Substitutions in a minibinder against an anti-sigma factor antagonist

The target is an anti-sigma factor antagonist from Desulfovibrionales.

Target sequence: MQIDVSQIQDIVVIKPSGSMDATTTNIFVNACQESLDAGAVKILIDLAGIEYMSSAGLRGILTLLKGSRAKKVPVAFCNLQPMVSEVFKISGFTAMMPIYDTAEAALAKL

Starting binder: MLSEAARRYLRILRRISRSGSLSAADIDRNIDELDRFWSELDDDDKRRLYIALMNYYRRRRRRRRRDGDDAFFPF

Modelled complex:
Amino acid sequence: MQIDVSQIQDIVVIKPSGSMDATTTNIFVNACQESLDAGAVKILIDLAGIEYMSSAGLRGILTLLKGSRAKKVPVAFCNLQPMVSEVFKISGFTAMMPIYDTAEAALAKL
Amino acid sequence: MLSEAARRYLRILRRISRSGSLSAADIDRNIDELDRFWSELDDDDKRRLYIALMNYYRRRRRRRRRDGDDAFFPF
């Protein structure tokens, strides 16, 4: 798993690539936690590079949500591929956080 | 066949996904509840739960694409 971290204005953009499974989810969660610890005030997760998300990946998303809400940091997601989008919907994540079709749409609304 | 623990977890997910507007406190409770009951699932439960969700998704997506009636909302 490769993770690109960048910043656009006051928004930290975290873009993982590869599979999000039991062997890789901790890498993603650690990158998110490091951004929170460094004082990120808004975070965008760009999932364009993720075709597969296991149950461990879902747990990683829960961990991110818990950490970001404790610090009152808004988090949004974008570029969900169809399989990941359905998993988010069934898992109830769409009721708890904003999801956008594109990074541009997310950046306009964060 | 899903275990009782896995069925309970699935019911919690469905309840959350059907929720309307949620307060900040509601979201925190939902996250804590999922976190707690996730730890009660063994590895077989987690695998079976995921397969059941993916099979449900694949069936609904194939049916909707054949009908051609929903590009944004496959349910």

All structures and binding effects here come from computation, not experiment.

1. Q: Binder Leu34 (helix 2) packs against target Leu62, while Tyr50 and Leu53 (helix 3) meet target Tyr52, Ser54, Ser55 and Ile90. What does L34M/Y50R/L53V do?

A: The predicted effect is negative, and the start remains the working design. No reliable pose emerges, so no single substitution can be blamed.

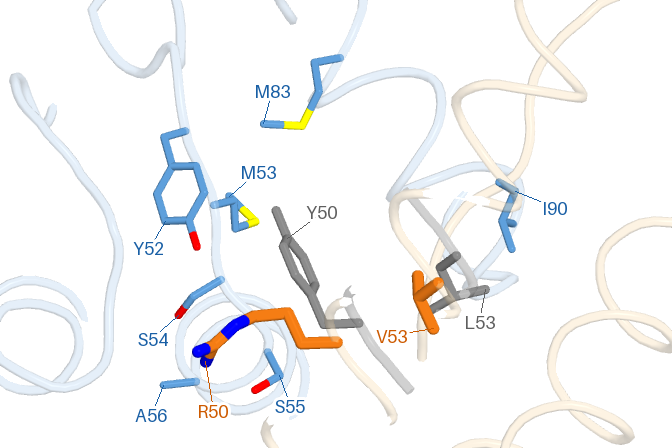
Y50R/L53V laid onto the earlier pose near target Tyr52, Ser55 and Ile90, with old side chains gray, new ones orange and target residues blue. The close-ups each come from a single predicted structure, whose polar contacts are dashed; the text counts only contacts that most of the models share.

2. Q: In binder helix 3, Asp43 lacks steady contact, Lys46 grazes target Ser55, and Tyr57 rests on target Met83 and Glu86. How does D43E/K46F/Y57V fare?

A: Predicted binding is greatly improved, making this the working design. The pose shifts: Phe46 packs against target Ser55 and Arg59, Val57 meets target Ile90, and Glu43 makes no steady contact. Removing a positive charge near Arg59 may help, though the substitutions are not separated.

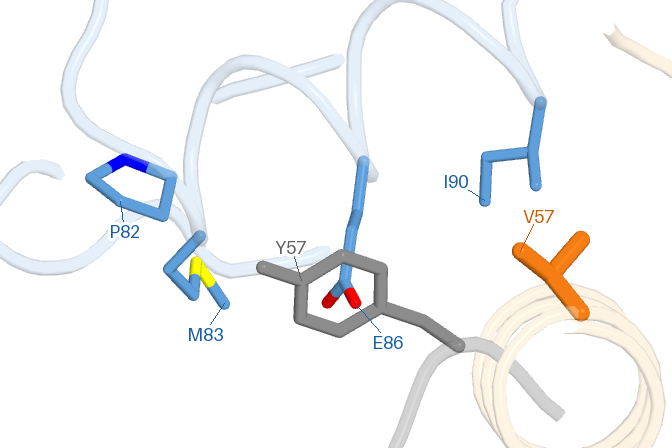
Y57V with target Met83, Glu86 and Ile90.

3. Q: Binder Trp38 (helix 2) lies against target Leu58, Arg59 and Leu62, and Met54 (helix 3) against target Glu86, Val87 and Ile90. What follows from W38F/M54K?

A: The variant scores below the working design. Phe38 reaches target Phe93 but loses the backbone hydrogen bond with Arg59, while Lys54 loses Val87. Either loss could contribute.

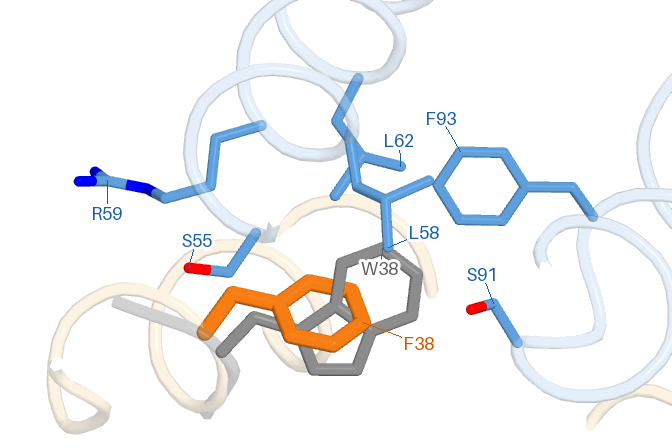
W38F near target Leu58, Arg59, Leu62 and Phe93, with the old binder laid onto the new pose.

4. Q: Binder Asn30 (helix 2) touches target Met96. Tyr50 hydrogen-bonds to the target's Met53 backbone and contacts Ser54, Ser55, Leu58, Val87 and Ile90. What about N30F/Y50L?

A: Predicted binding is stronger, and both substitutions are kept. Phe30 only brushes Met96; Leu50 retains Ser55, Leu58 and Ile90. The smaller leucine may let helix 2 settle, since binder Ile31 gains target Leu62 and Lys66.

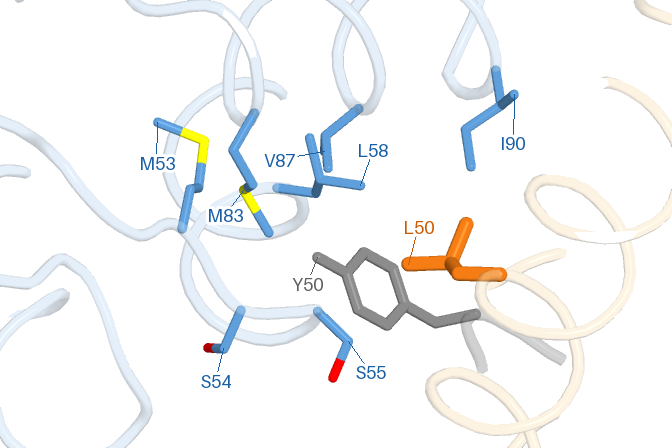
Y50L with target Met53, Ser55, Leu58 and Ile90.

5. Q: Binder Ala24 (helix 2) shares a backbone hydrogen bond with target Arg69, and Arg47 (helix 3) skims target Ser55. Does A24M/R47V matter?

A: Predicted binding is much weaker. Met24 keeps the bond and Val47 makes no steady contact. These modest changes do not explain the drop.

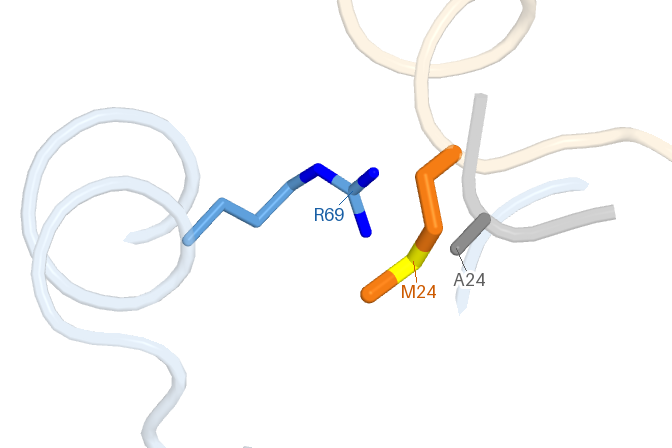
A24M with target Arg69.

6. Q: Binder Leu13 (helix 1) contacts target Ile90. Glu43, in the working design, hydrogen-bonds to target Ser55 and forms a salt bridge with Arg59. What comes of L13M/E43Q?

A: The predicted effect is strongly negative. Met13 moves to target Ser91 and Gly92, and Gln43 only grazes its surroundings. A neutral amide cannot supply the salt bridge, probably part of the cost.

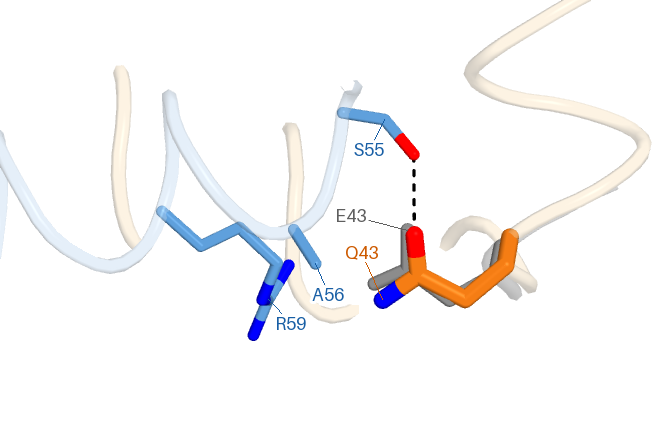
E43Q with target Ser55, Ala56 and Arg59.

7. Q: Binder Leu22, in a loop, touches target Met96, while Trp38 spans target Leu58, Arg59, Leu62, Ser91 and Phe93. Where does L22P/W38F land?

A: It scores far below the working design. Pro22 leaves Met96, and Phe38 loses Ser91, Phe93 and the backbone bond with Arg59. The smaller ring may fill this site less well.

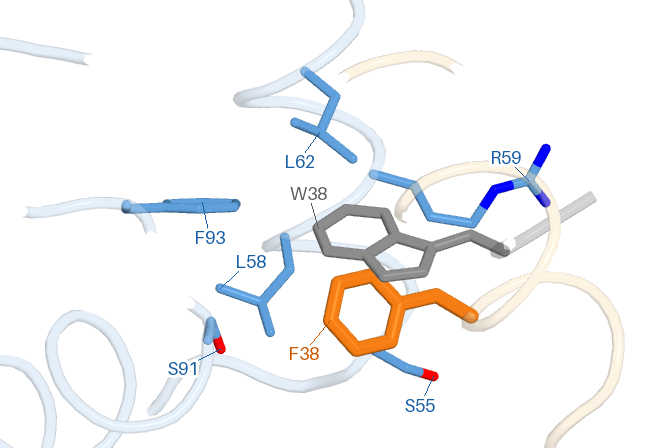
W38F with target Leu58, Arg59, Leu62, Ser91 and Phe93.

8. Q: Binder Leu13 meets target Ile90, Glu43 pairs with target Arg59, and Arg47 lies just against target Ser55. How does L13I/E43Q/R47Y compare?

A: Predicted binding is sharply reduced. Tyr47 gains a hydrogen bond with target Tyr52, but Ile13 shifts to target Ser91 and Gln43 to target Ser54. As in variant 6, losing both the Ile90 contact and the salt bridge may be responsible.

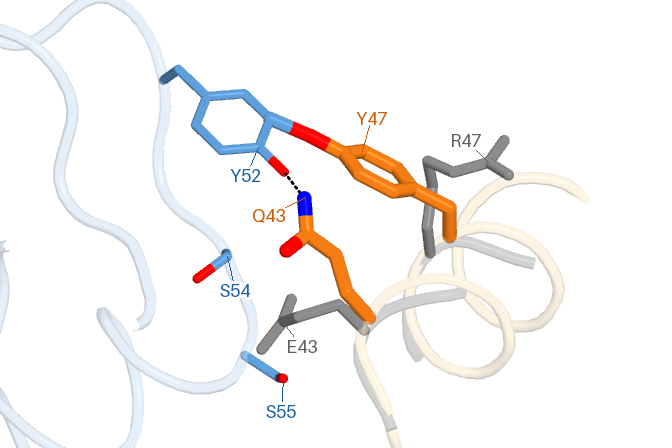
E43Q/R47Y near target Tyr52, Ser54 and Ser55, with the old binder laid onto the new pose.

9. Q: Binder Glu4 (helix 1) has no steady target contact, and Arg61 (helix 3) sits near target Lys89. What is the effect of E4P/R61E?

A: The predicted effect is positive, and this becomes the working design. Pro4 makes no steady contact and Glu61 only brushes Lys89. Relief of repulsion between positive charges is plausible, though the proline may contribute.

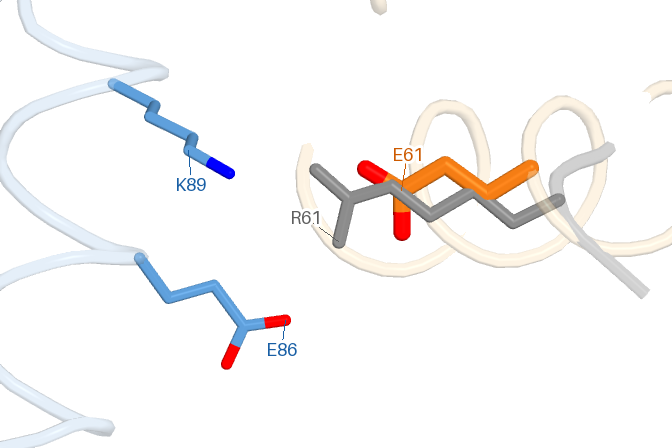
R61E with target Glu86 and Lys89.

10. Q: Binder Ile16 (helix 1) packs against target Met96, and Ser39 (helix 2) grazes target Arg59. What happens with I16L/S39A?

A: Predicted binding is weaker. Leu16 adds target Gly92 and Ala95, and Ala39 still grazes Arg59. Binder Ile31 loses target Arg69, perhaps reflecting a poorer overall fit.

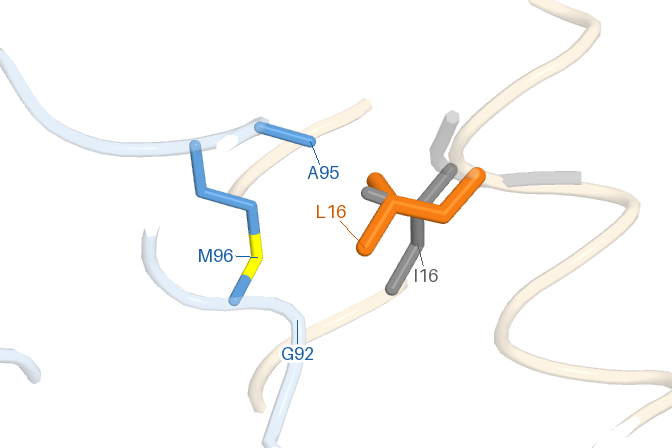
I16L with target Gly92, Ala95 and Met96.

11. Q: In binder helix 3, Met54 rests on target Ile90 and Arg58 forms a salt bridge with target Glu86. What does M54K/R58E bring?

A: This variant scores far below the working design. Lys54 takes over the salt bridge but leaves Ile90, and Glu58 has no steady partner. An acid near Glu86 and lost nonpolar packing could both hurt.

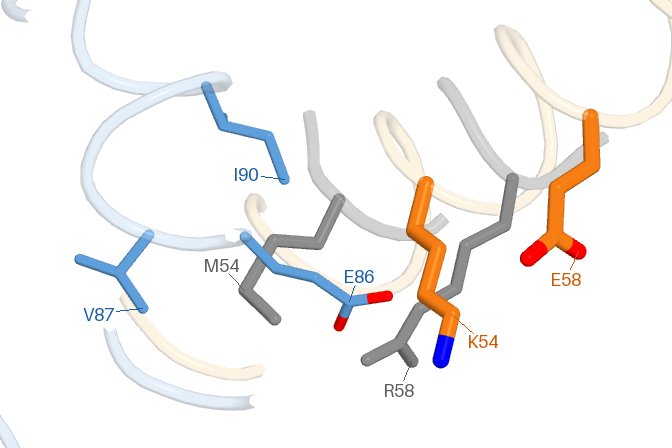
M54K/R58E with target Glu86, Val87 and Ile90.

12. Q: Binder Ile16 contacts target Met96, and Met54 contacts target Ile90. How do they respond to I16L/M54K?

A: Predicted binding is greatly reduced. Leu16 touches target Ala95 and Met96; Lys54 keeps Ile90 and pairs with target Glu86. Every variant with Lys54 fares worse, suggesting a preference for nonpolar side chains here, although it never appears alone.

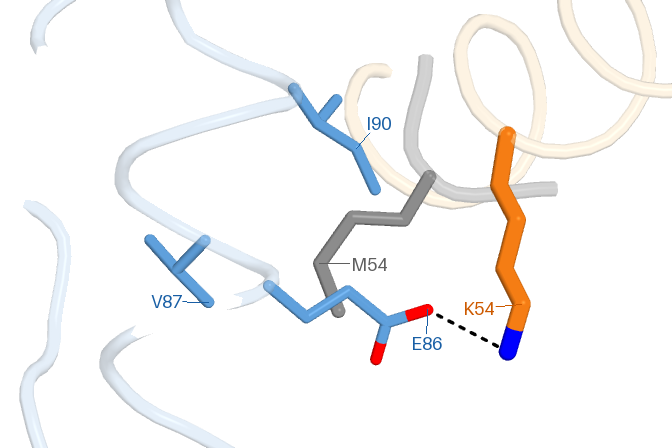
M54K with target Glu86, Val87 and Ile90.

13. Q: Binder Asp28 (helix 2) forms a salt bridge with target Arg69, and loop residue Leu41 shares a backbone hydrogen bond with target Arg59. What about D28E/L41A?

A: The predicted effect is heavily negative, with no dependable pose. Charge and backbone groups are preserved, so the cause is unclear.

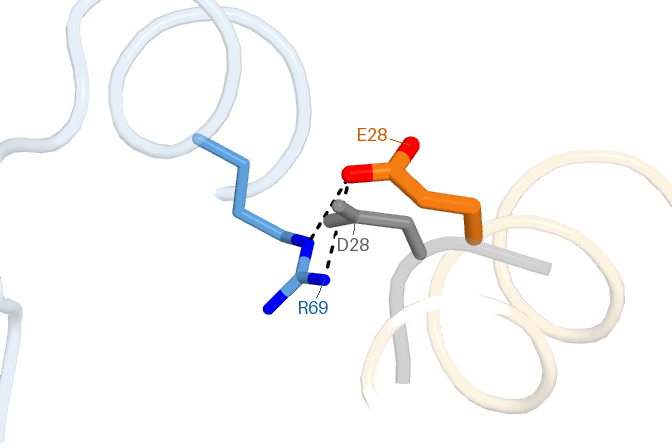
D28E with target Arg69.

14. Q: Binder Ile16 sits on target Met96, while Leu34 lightly touches target Leu62, Ser91 and Met96. How does I16M/L34A perform?

A: Predicted binding is far weaker. Met16 only skims target Ala95, Ala34 contacts Leu62, and binder Tyr9 and Leu13 lose target Ile90. Shrinking Leu34 may disturb the packing that positions helix 1.

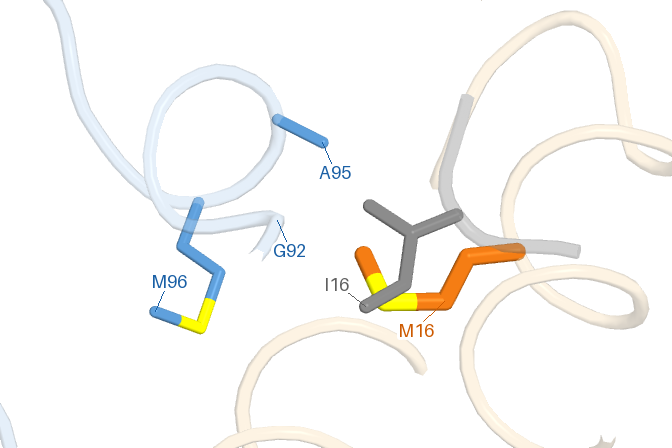
I16M with target Gly92, Ala95 and Met96.

15. Q: Binder Ile31 nestles among target Leu62, Lys66, Arg69 and Met96, and Arg47 grazes target Ser55. What results from I31R/R47K?

A: It scores far below the working design and yields no trustworthy pose. Arg31 is the likelier cause, bringing positive charge to a partly nonpolar site flanked by positive residues.

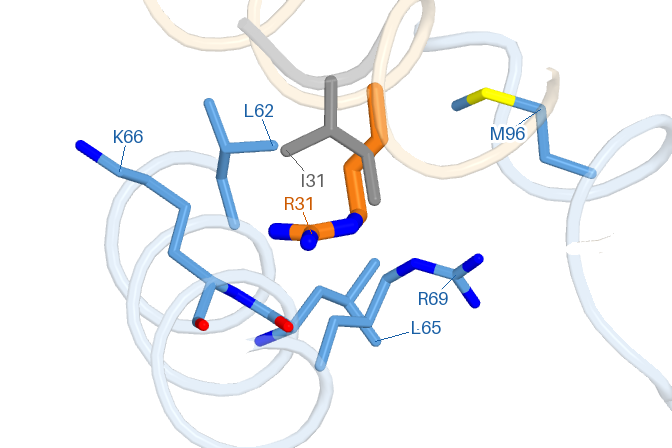
I31R laid onto the earlier pose near target Leu62, Lys66, Arg69 and Met96.

16. Q: Binder Phe30 brushes target Met96, and Phe46 lies against target Ser55 and Arg59. What does F30M/F46L change?

A: Predicted binding is much reduced. Met30 has no steady contact, while Leu46 keeps both partners. Binder Leu13, Leu22 and Leu50 each lose a contact, so the rings may support neighbouring packing.

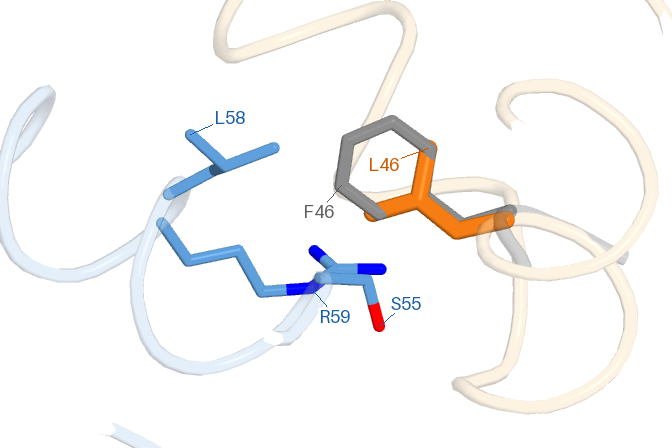
F46L with target Ser55, Leu58 and Arg59.

17. Q: Binder Glu43 pairs with target Arg59, and Arg58 with target Glu86. Where does E43Y/R58A lead?

A: The predicted effect is strongly negative, and the pose is uncertain. Neither replacement can form a salt bridge, which probably contributes.

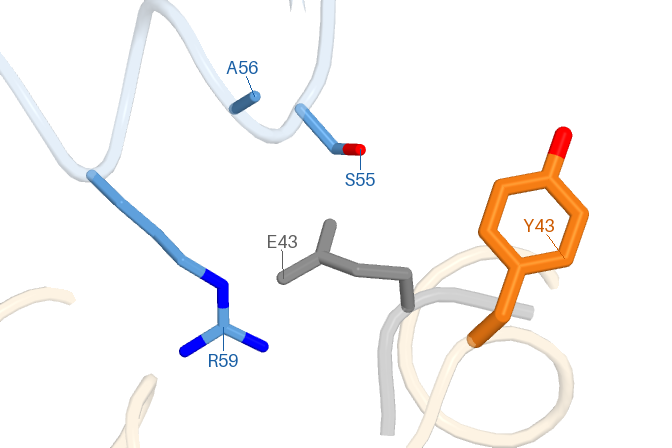
E43Y laid onto the earlier pose near target Ser55, Ala56 and Arg59.

18. Q: Binder Trp38 covers the patch around target Leu58, Leu62 and Phe93, and loop residue Asp42 skims target Arg59. How does W38N/D42Y fare?

A: Predicted binding is far weaker, without a reliable pose. Small, polar asparagine probably cannot cover that patch, though Tyr42 may share the blame.

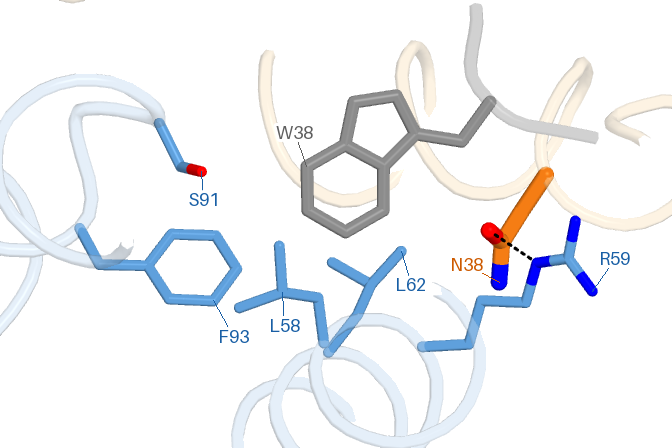
W38N with target Leu58, Arg59, Leu62 and Phe93.

The best design is variant 9, which carries E4P/N30F/D43E/K46F/Y50L/Y57V/R61E and scores far above the start, with a confidently predicted interface.

Final binder: MLSPAARRYLRILRRISRSGSLSAADIDRFIDELDRFWSELDEDDFRRLLIALMNYVRRRERRRRRDGDDAFFPF

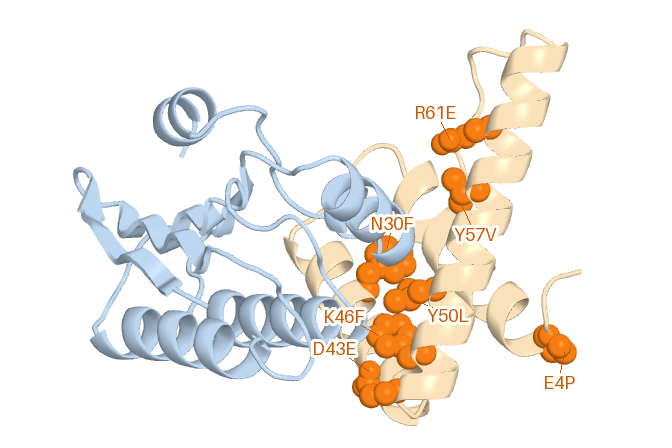
The final complex, with the target pale blue, the binder pale orange and side chains that differ from the start as orange spheres.

What does this target want? The predictions favor a nonpolar centre: binder Trp38 over target Leu58, Leu62 and Phe93; binder Leu13, Leu50, Leu53 and Met54 around target Ile90; and binder Ile16, Leu22, Ile27 and Ile31 against target Met96. Aromatic rings at binder positions 30 and 46 also appear useful.

Around that centre, they favor complementary charges: binder Asp28, Asp35 and Glu43 facing target Arg69, Lys66 and Arg59 respectively, and binder Arg58 facing target Glu86. They disfavor shrinking binder Trp38 or Leu34, neutralizing Glu43, and putting positive charge at binder positions 31, 50, 54 or 61. Because every variant combines substitutions, each preference remains an inference.